The target is a helix-turn-helix domain-containing protein from Desulfovibrionaceae.

Target sequence: NMRAGTVKQCLFGSALVNIRESLQISQYQLAKRTGIAEEYLNKLENSKREPKARMIIRLGRGLGVSPGDLLNEMDRLMRLEEDE

Starting minibinder sequence: MSLEEIAKKAHEVADKIAKELKEKAKTENKEEGKETRKAYYQIRYGVNLALTGEIKNALTGLKNNLKEYIEKYKDLSEDIKKLLELMKEAEKAQ

The predicted pose of the binder on its target:
Amino acid sequence: NMRAGTVKQCLFGSALVNIRESLQISQYQLAKRTGIAEEYLNKLENSKREPKARMIIRLGRGLGVSPGDLLNEMDRLMRLEEDE
Amino acid sequence: MSLEEIAKKAHEVADKIAKELKEKAKTENKEEGKETRKAYYQIRYGVNLALTGEIKNALTGLKNNLKEYIEKYKDLSEDIKKLLELMKEAEKAQ
Repeated sequence: NMRAGTVKQCLFGSALVNIRESLQISQYQLAKRTGIAEEYLNKLENSKREPKARMIIRLGRGLGVSPGDLLNEMDRLMRLEEDE
Repeated sequence: MSLEEIAKKAHEVADKIAKELKEKAKTENKEEGKETRKAYYQIRYGVNLALTGEIKNALTGLKNNLKEYIEKYKDLSEDIKKLLELMKEAEKAQ
């Protein structure tokens, strides 16, 4: 764990990475499918920011998953963090 | 069989396999669970990605992953073989 911190991070970026990489979709490919700048996707995946709902929907469509699946993965990660 | 019919059957088979993989991952250690969750995402969402033609090599990648999963998940191998054959049929129908 790179951060032994006192501040909980938004886990959406982690959920996005998990699903995107499991589907073998690169940041470049996702950028092309969504129209979102590749550098913005990189920041989103590595930041503490929670995207707005419209962004979550766009990302789900670009990955071919429902937006709820992204949120379900985030929820799974949040539950794992709570059990630490 | 039409591409539409192949896709419908593939999604049904994939959904069955994915449900089993999701439950399996819950009972495994961290490292095994991570690998089983990868298989879950590949099975759960990979059929649609492979069939849209919008992701380069998605169909080939899915077929290669399914071959690996047949050996790794023996209790699910019959269903995974069925899915692999459906993906081969879809490739010919495209």

All structures and effects on binding described here are computed predictions, not laboratory measurements.

The first mutant changes binder Tyr45 to Trp, and the predicted effect on binding is a large decrease from the parent, meaning the best design so far. Tyr45, in the binder's second helix, rests against target Leu23, Val65 and Asp69 and hydrogen-bonds to that aspartate. With Trp, the binder cannot be placed reliably. The larger ring, which lacks the hydroxyl, probably fits this site poorly.

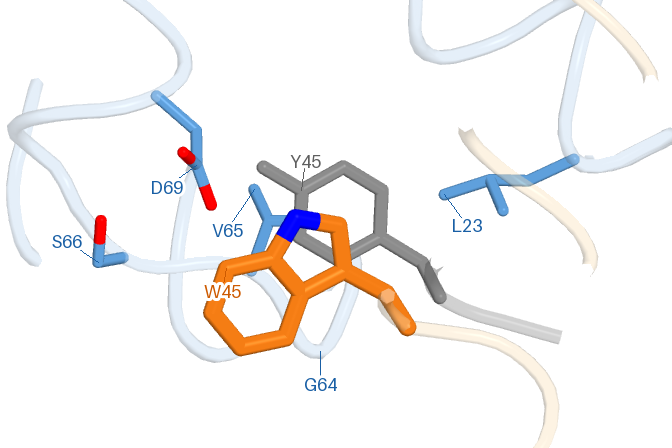
Tyr45 to Trp, with the old side chain gray, the new one orange, and target residues including Leu23, Val65 and Asp69 blue. These views use one predicted model apiece and draw its polar contacts as dashes; the discussion ignores those that don't recur across predictions.

For Gly61 to Met, the model gives improved binding. Gly61, in the third helix, has no stable contact with the target, whereas Met reaches target Gln24. The added packing, and perhaps methionine's greater preference for helices, apparently outweighs a lost hydrogen bond between binder Tyr41 and target Glu73. This mutant becomes the parent.

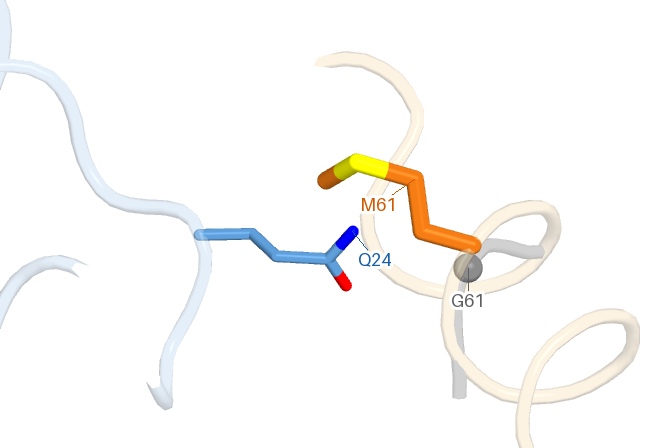
Gly61 to Met, beside target Gln24.

The mutant combining Leu49 to Glu with Ile55 to Glu is expected to bind more weakly than the parent. Leu49, in the second helix, lies against target Leu23 and Ile25, while Ile55, in the following loop, leans on target Arg33. No dependable complex emerges. Placing charges at these nonpolar positions is a plausible cost, though the two effects cannot be separated.

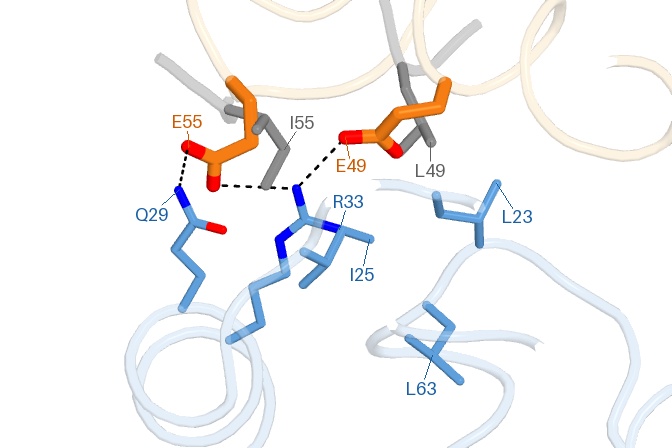
Leu49 to Glu and Ile55 to Glu, with target Leu23, Ile25 and Arg33.

Changing Leu49 to Tyr and Met61 to His greatly reduces predicted affinity. The parent's side chains meet target Leu23, Ile25 and Gln24, but the mutant's placement is uncertain. Rigid, more polar rings may follow this surface less well than aliphatic chains.

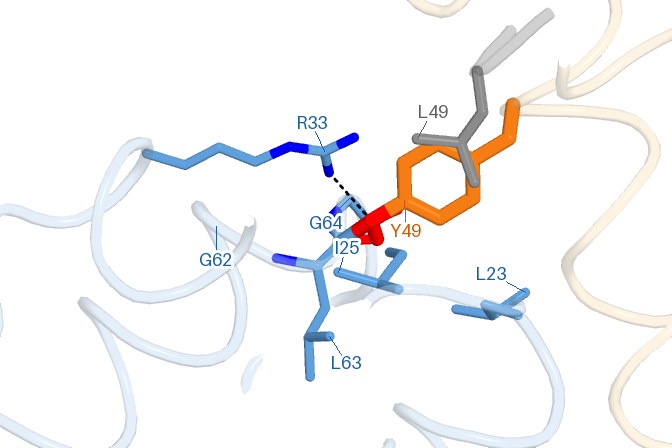
Leu49 to Tyr, near target Leu23, Ile25 and Leu63.

With Gln42 to Thr and Glu54 to Thr, the modelled design looks like a far worse binder than the parent. Gln42, in the second helix, hydrogen-bonds to the backbone of target Ser22, and loop residue Glu54 forms a salt bridge with target Arg33. Threonine is short and uncharged, so either link could fail, but there is no trustworthy pose to confirm this.

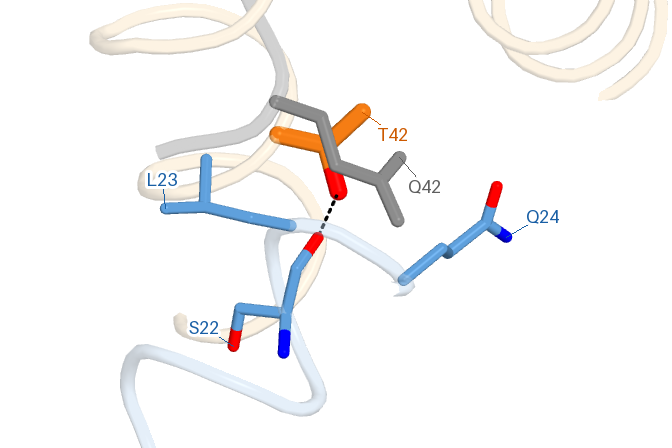
Gln42 to Thr, with target Ser22, Leu23 and Gln24.

Put simply, changing Tyr41 to Asn and Met61 to Ser is predicted to make the binder stick much less tightly. Tyr41, in the second helix, covers Ile19 and Ser22 on a target helix, and Met61 touches target Gln24. The new contacts are unresolved, but two small polar residues would offer less packing surface.

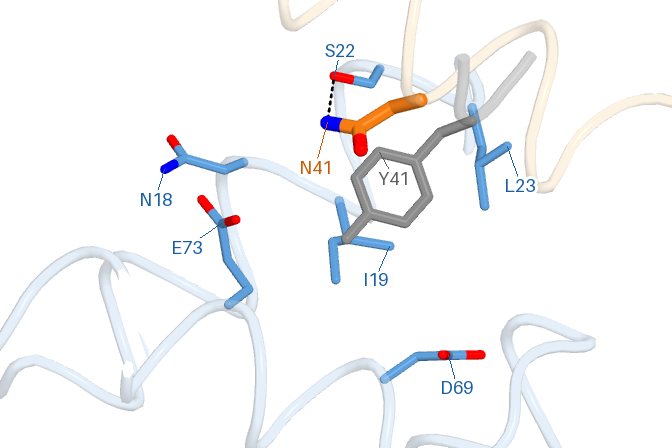
Tyr41 to Asn, near target Ile19, Ser22 and Glu73.

For Ile55 to Gly, the computed change in binding is a decrease. Glycine removes the side chain that rests on target Arg33, and the binder has no convincing position on the target. This single edit suggests that Ile55 matters in its own right, through packing or by restraining the loop.

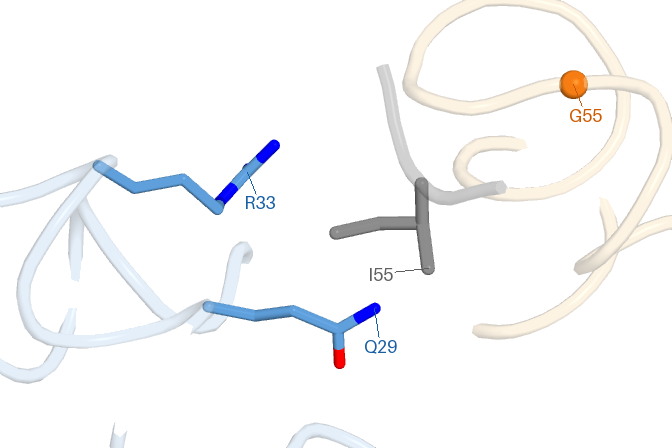
Ile55 to Gly, laid onto the parent's pose, with target Gln29 and Arg33.

For Tyr41 to Met with Leu49 to Val, the model reports impaired binding. Met41 keeps the tyrosine's contacts with target Ile19 and Ser22 and adds target Asn18 and Glu73. The shorter Val49 retains target Leu23 but loses target Ile25. Elsewhere, binder Arg37 gains a salt bridge to target Glu73, and binder Tyr45 and Glu54 gain packing against target Leu23 and Arg33, respectively, while binder Lys38 leaves target Ser22. New contacts evidently need not make a better design, and these do not clearly explain the result.

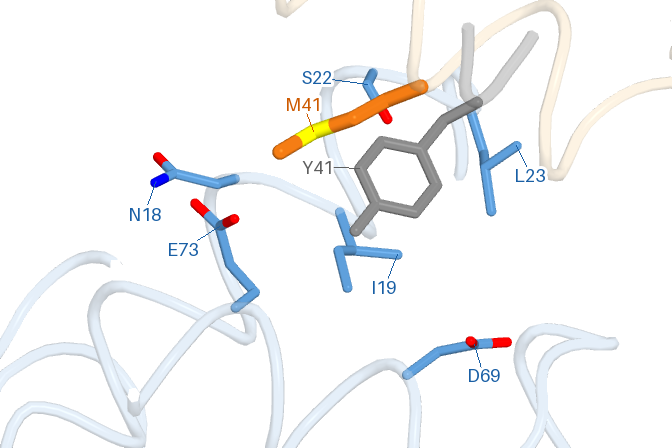
Tyr41 to Met, with target Asn18, Ile19, Ser22 and Glu73.

The mutant carrying Leu49 to Ser and Lys56 to Ala is expected to show weaker binding than the parent. Loop residue Lys56 only grazes target Gln29, so losing leucine's hydrophobic contact with target Leu23 and Ile25 seems the likelier cause. That remains an inference, since the edits come together and the complex is poorly defined.

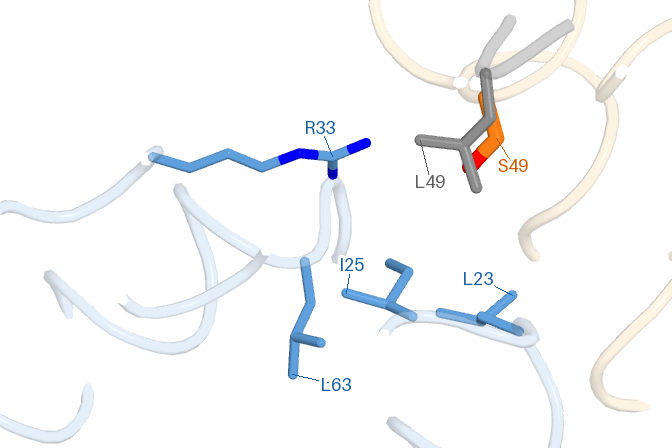
Leu49 to Ser, near target Leu23 and Ile25.

The edit Asn65 to Tyr sharply reduces predicted affinity. From the third helix, Asn65 hydrogen-bonds to Gln24 in a target loop. The mutant yields no reliable arrangement, possibly because a bulky ring cannot put its polar group where the compact amide sits.

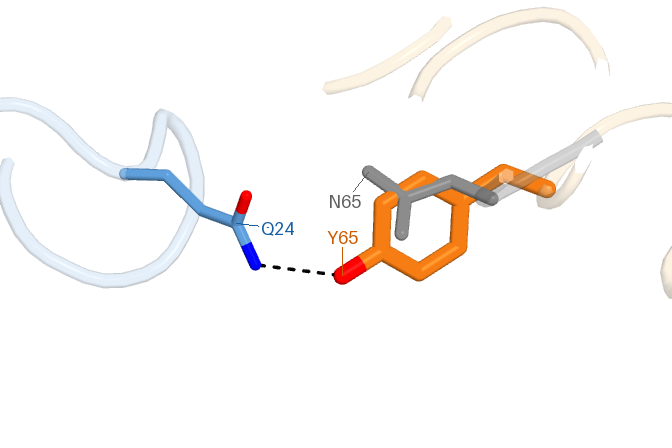
Asn65 to Tyr, beside target Gln24.

The Arg37 to Glu mutant looks, in the prediction, like a much worse binder than the parent. Arg37, in the second helix, lies against target Arg76 despite their like charges. Reversing the charge might seem helpful, yet it leaves the binding mode unsettled. Glutamate may pack less well or be repelled by nearby target Glu73.

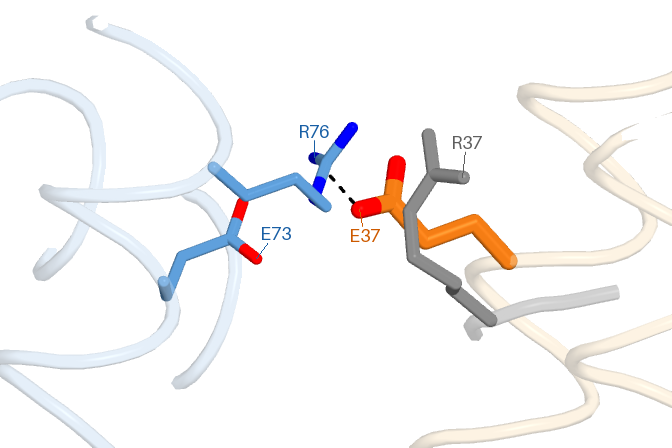
Arg37 to Glu, with target Glu73 and Arg76.

Changing Gln42 to Phe and Glu54 to Leu makes the modelled binder hold on far less tightly. No credible pose results, but neither new side chain could reproduce the parent's hydrogen bond to the backbone of target Ser22 or its salt bridge to target Arg33. Either loss may contribute.

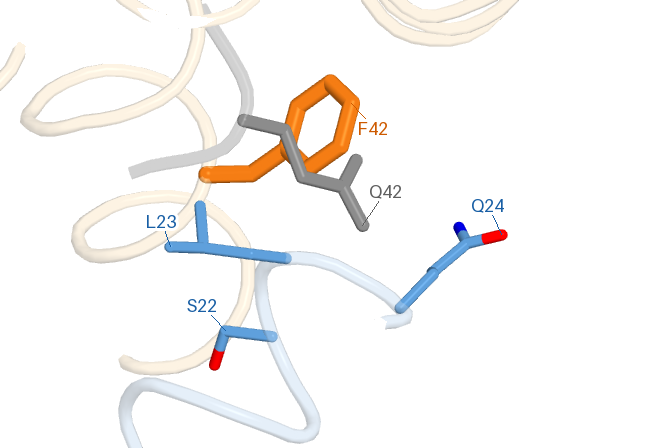
Gln42 to Phe, near target Ser22, Leu23 and Gln24.

For Lys38 to Thr with Gln42 to Leu, the predicted change in binding is a large decrease. Both parent residues face target Ser22 from the second helix, Lys38 through packing and Gln42 through its hydrogen bond. The mutant's contacts cannot be assigned. Leucine's side chain has no hydrogen-bond donor, although this pair alone cannot show which edit is responsible.

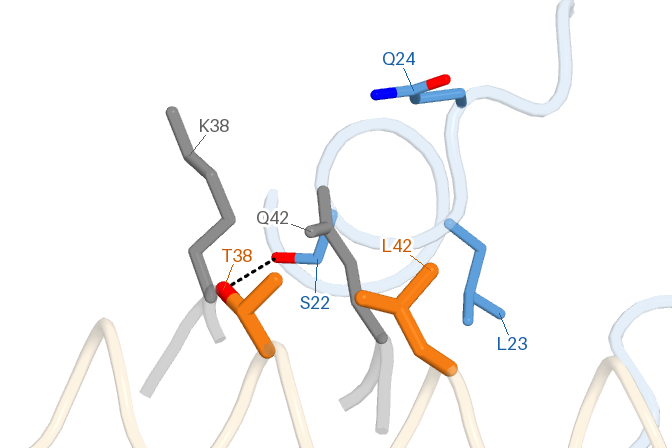
Gln42 to Leu and Lys38 to Thr, with target Ser22, Leu23 and Gln24.

For Leu49 to Met with Lys56 to Arg, the model returns impaired binding. Met49 meets target Leu23 and Ile25 as leucine does, Arg56 gives up lysine's faint contact with target Gln29, and binder Arg44 gains a salt bridge to target Asp69. These contacts do not account for the decline.

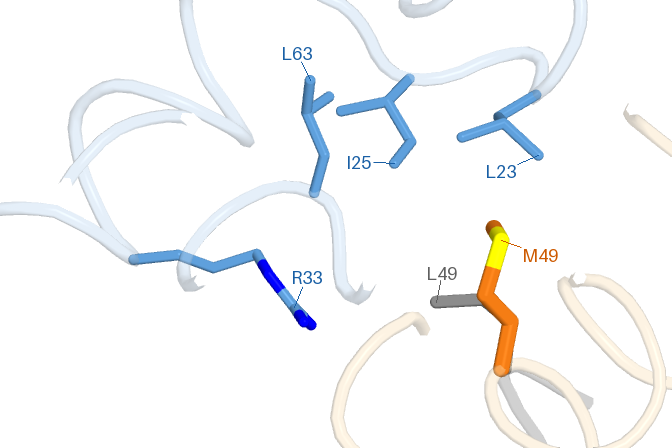
Leu49 to Met, near target Leu23 and Ile25.

The Gln42 to His mutant is expected to bind far more weakly than the parent. Its position on the target is indeterminate. Histidine can donate a hydrogen bond, so polarity alone appears insufficient here. Reaching the backbone of target Ser22, as glutamine does, may require a longer, more flexible side chain.

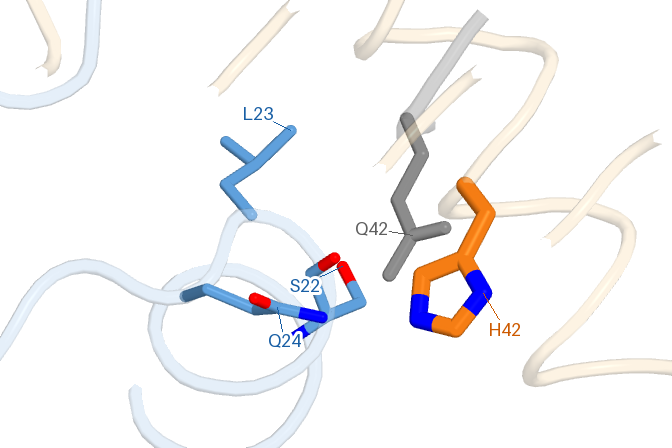
Gln42 to His, with target Ser22, Leu23 and Gln24.

The edit Tyr45 to Val greatly lowers computed affinity. In this parent, Tyr45 contacts target Val65 and Asp69 and hydrogen-bonds to the latter, while the mutant gives no clear complex. Since both a smaller and a larger hydrophobic residue fare badly, the site probably favors tyrosine's combination of shape and hydroxyl.

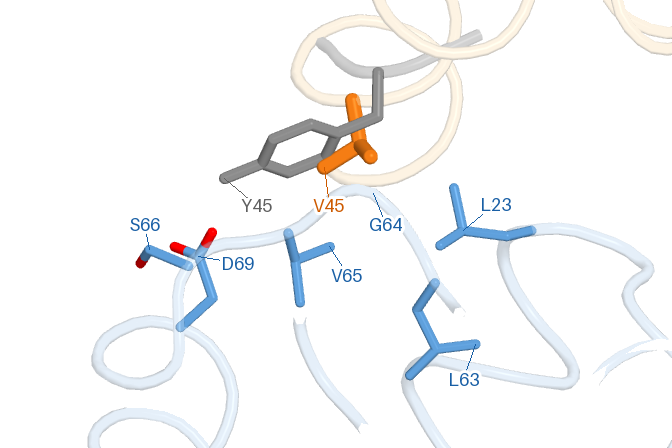
Tyr45 to Val, near target Val65, Ser66 and Asp69.

With Gln42 to Arg and Lys56 to Pro, the modelled design looks like a better binder than the parent. Arg42 preserves the hydrogen bond to the backbone of target Ser22 and adds packing against target Ser22 and Gln24, consistent with a preference for a long, flexible donor. Pro56, like lysine, only brushes target Gln29, though it might stiffen the loop. Neither edit is tested alone, and both pass into the new parent.

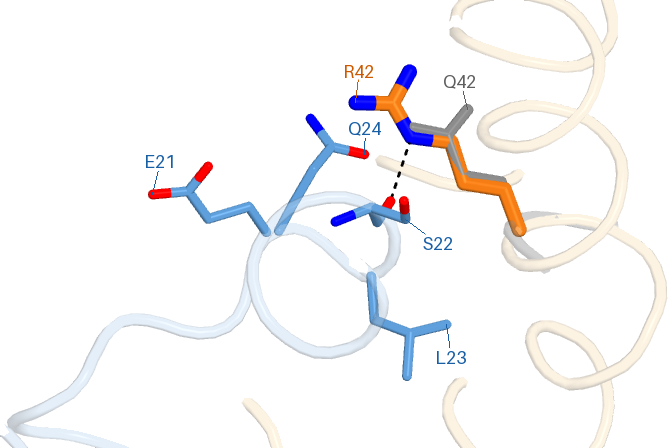
Gln42 to Arg, with target Ser22 and Gln24.

In short, Arg37 to Val is predicted to make the binder stick less tightly. Val37 still touches target Arg76 and removes the like-charge pairing, and binder Lys30 gains a salt bridge to target Glu84. However, binder Tyr41 loses contact with target Ser22. A short, beta-branched residue may support this helix and its packing less well.

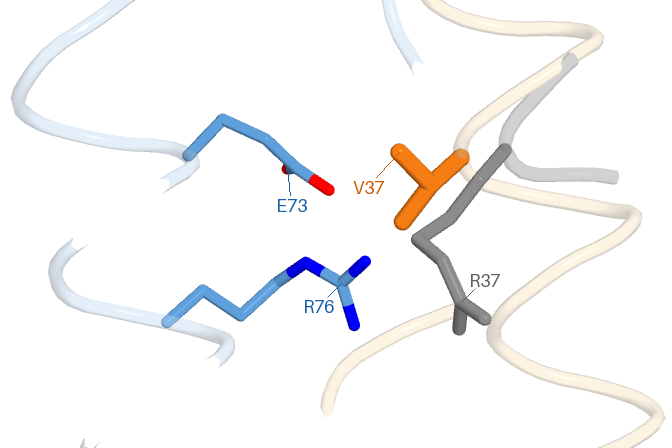
Arg37 to Val, near target Glu73 and Arg76.

For Arg37 to Met with Lys38 to Thr, the computed change in binding is a large increase. Met37 keeps the contact with target Arg76 without a repelling charge, and Thr38 adds a hydrogen bond to target Ser22 while still resting against it. Further along the helix, Tyr41 gains packing with target Glu73, Arg44 a salt bridge to target Asp69, and Tyr45 a hydrogen bond to the backbone of target Ser66. Credit cannot be divided between the edits, and both are kept. The result also suggests that Leu42 is the liability in the earlier mutant containing Thr38.

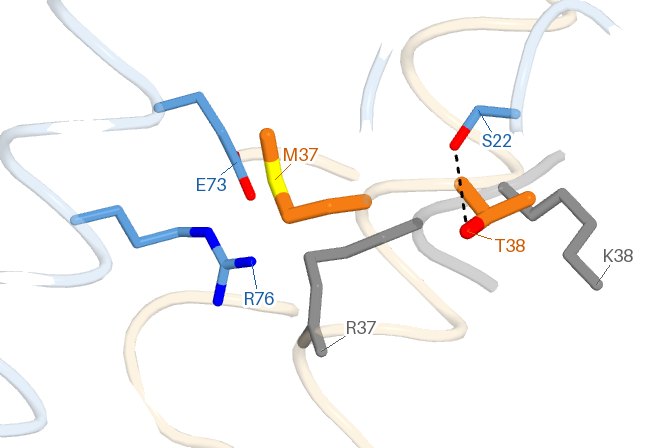
Arg37 to Met and Lys38 to Thr, with target Ser22, Glu73 and Arg76.

This last mutant is the best design overall, with a confidently modelled interface and far better predicted binding than the start. It carries Arg37 to Met, Lys38 to Thr, Gln42 to Arg, Lys56 to Pro and Gly61 to Met.

Final sequence: MSLEEIAKKAHEVADKIAKELKEKAKTENKEEGKETMTAYYRIRYGVNLALTGEIPNALTMLKNNLKEYIEKYKDLSEDIKKLLELMKEAEKAQ

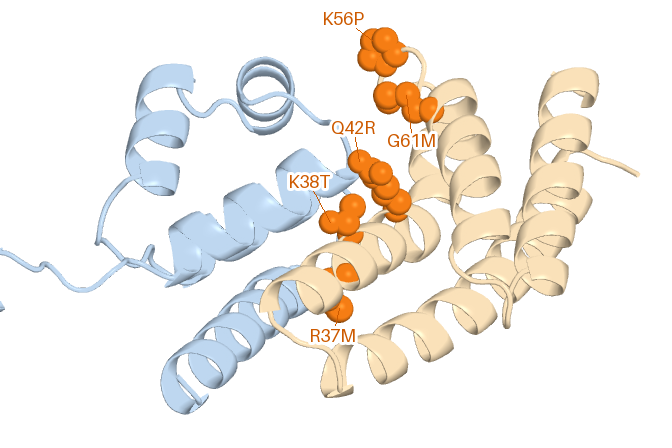
The final complex, with the target pale blue, the binder pale orange, and side chains that differ from the start as orange spheres.

The predictions favor an interface carried mainly by the binder's second helix. Position 37 appears to suit a long, uncharged side chain against target Arg76. Target Ser22 is best met by Thr38 together with a long, flexible hydrogen-bond donor at 42, such as Arg. Tyrosine is favored at 41, spanning target Ile19, Ser22 and Glu73, and at 45, against target Val65 and Asp69. Binder Tyr40 and Arg44 also engage that aspartate, though neither is varied. Beyond these, the preferred design places Leu49 on target Leu23, acidic Glu54 and hydrophobic Ile55 at target Arg33, and Met61 and the small amide of Asn65 at target Gln24.

Single edits argue against Glu or Val at 37, His at 42, Trp or Val at 45, Gly at 55 or 61, and Tyr at 65. The predictions also disfavor every tested replacement of Tyr41, Leu49 and Glu54, although that evidence comes only from paired edits.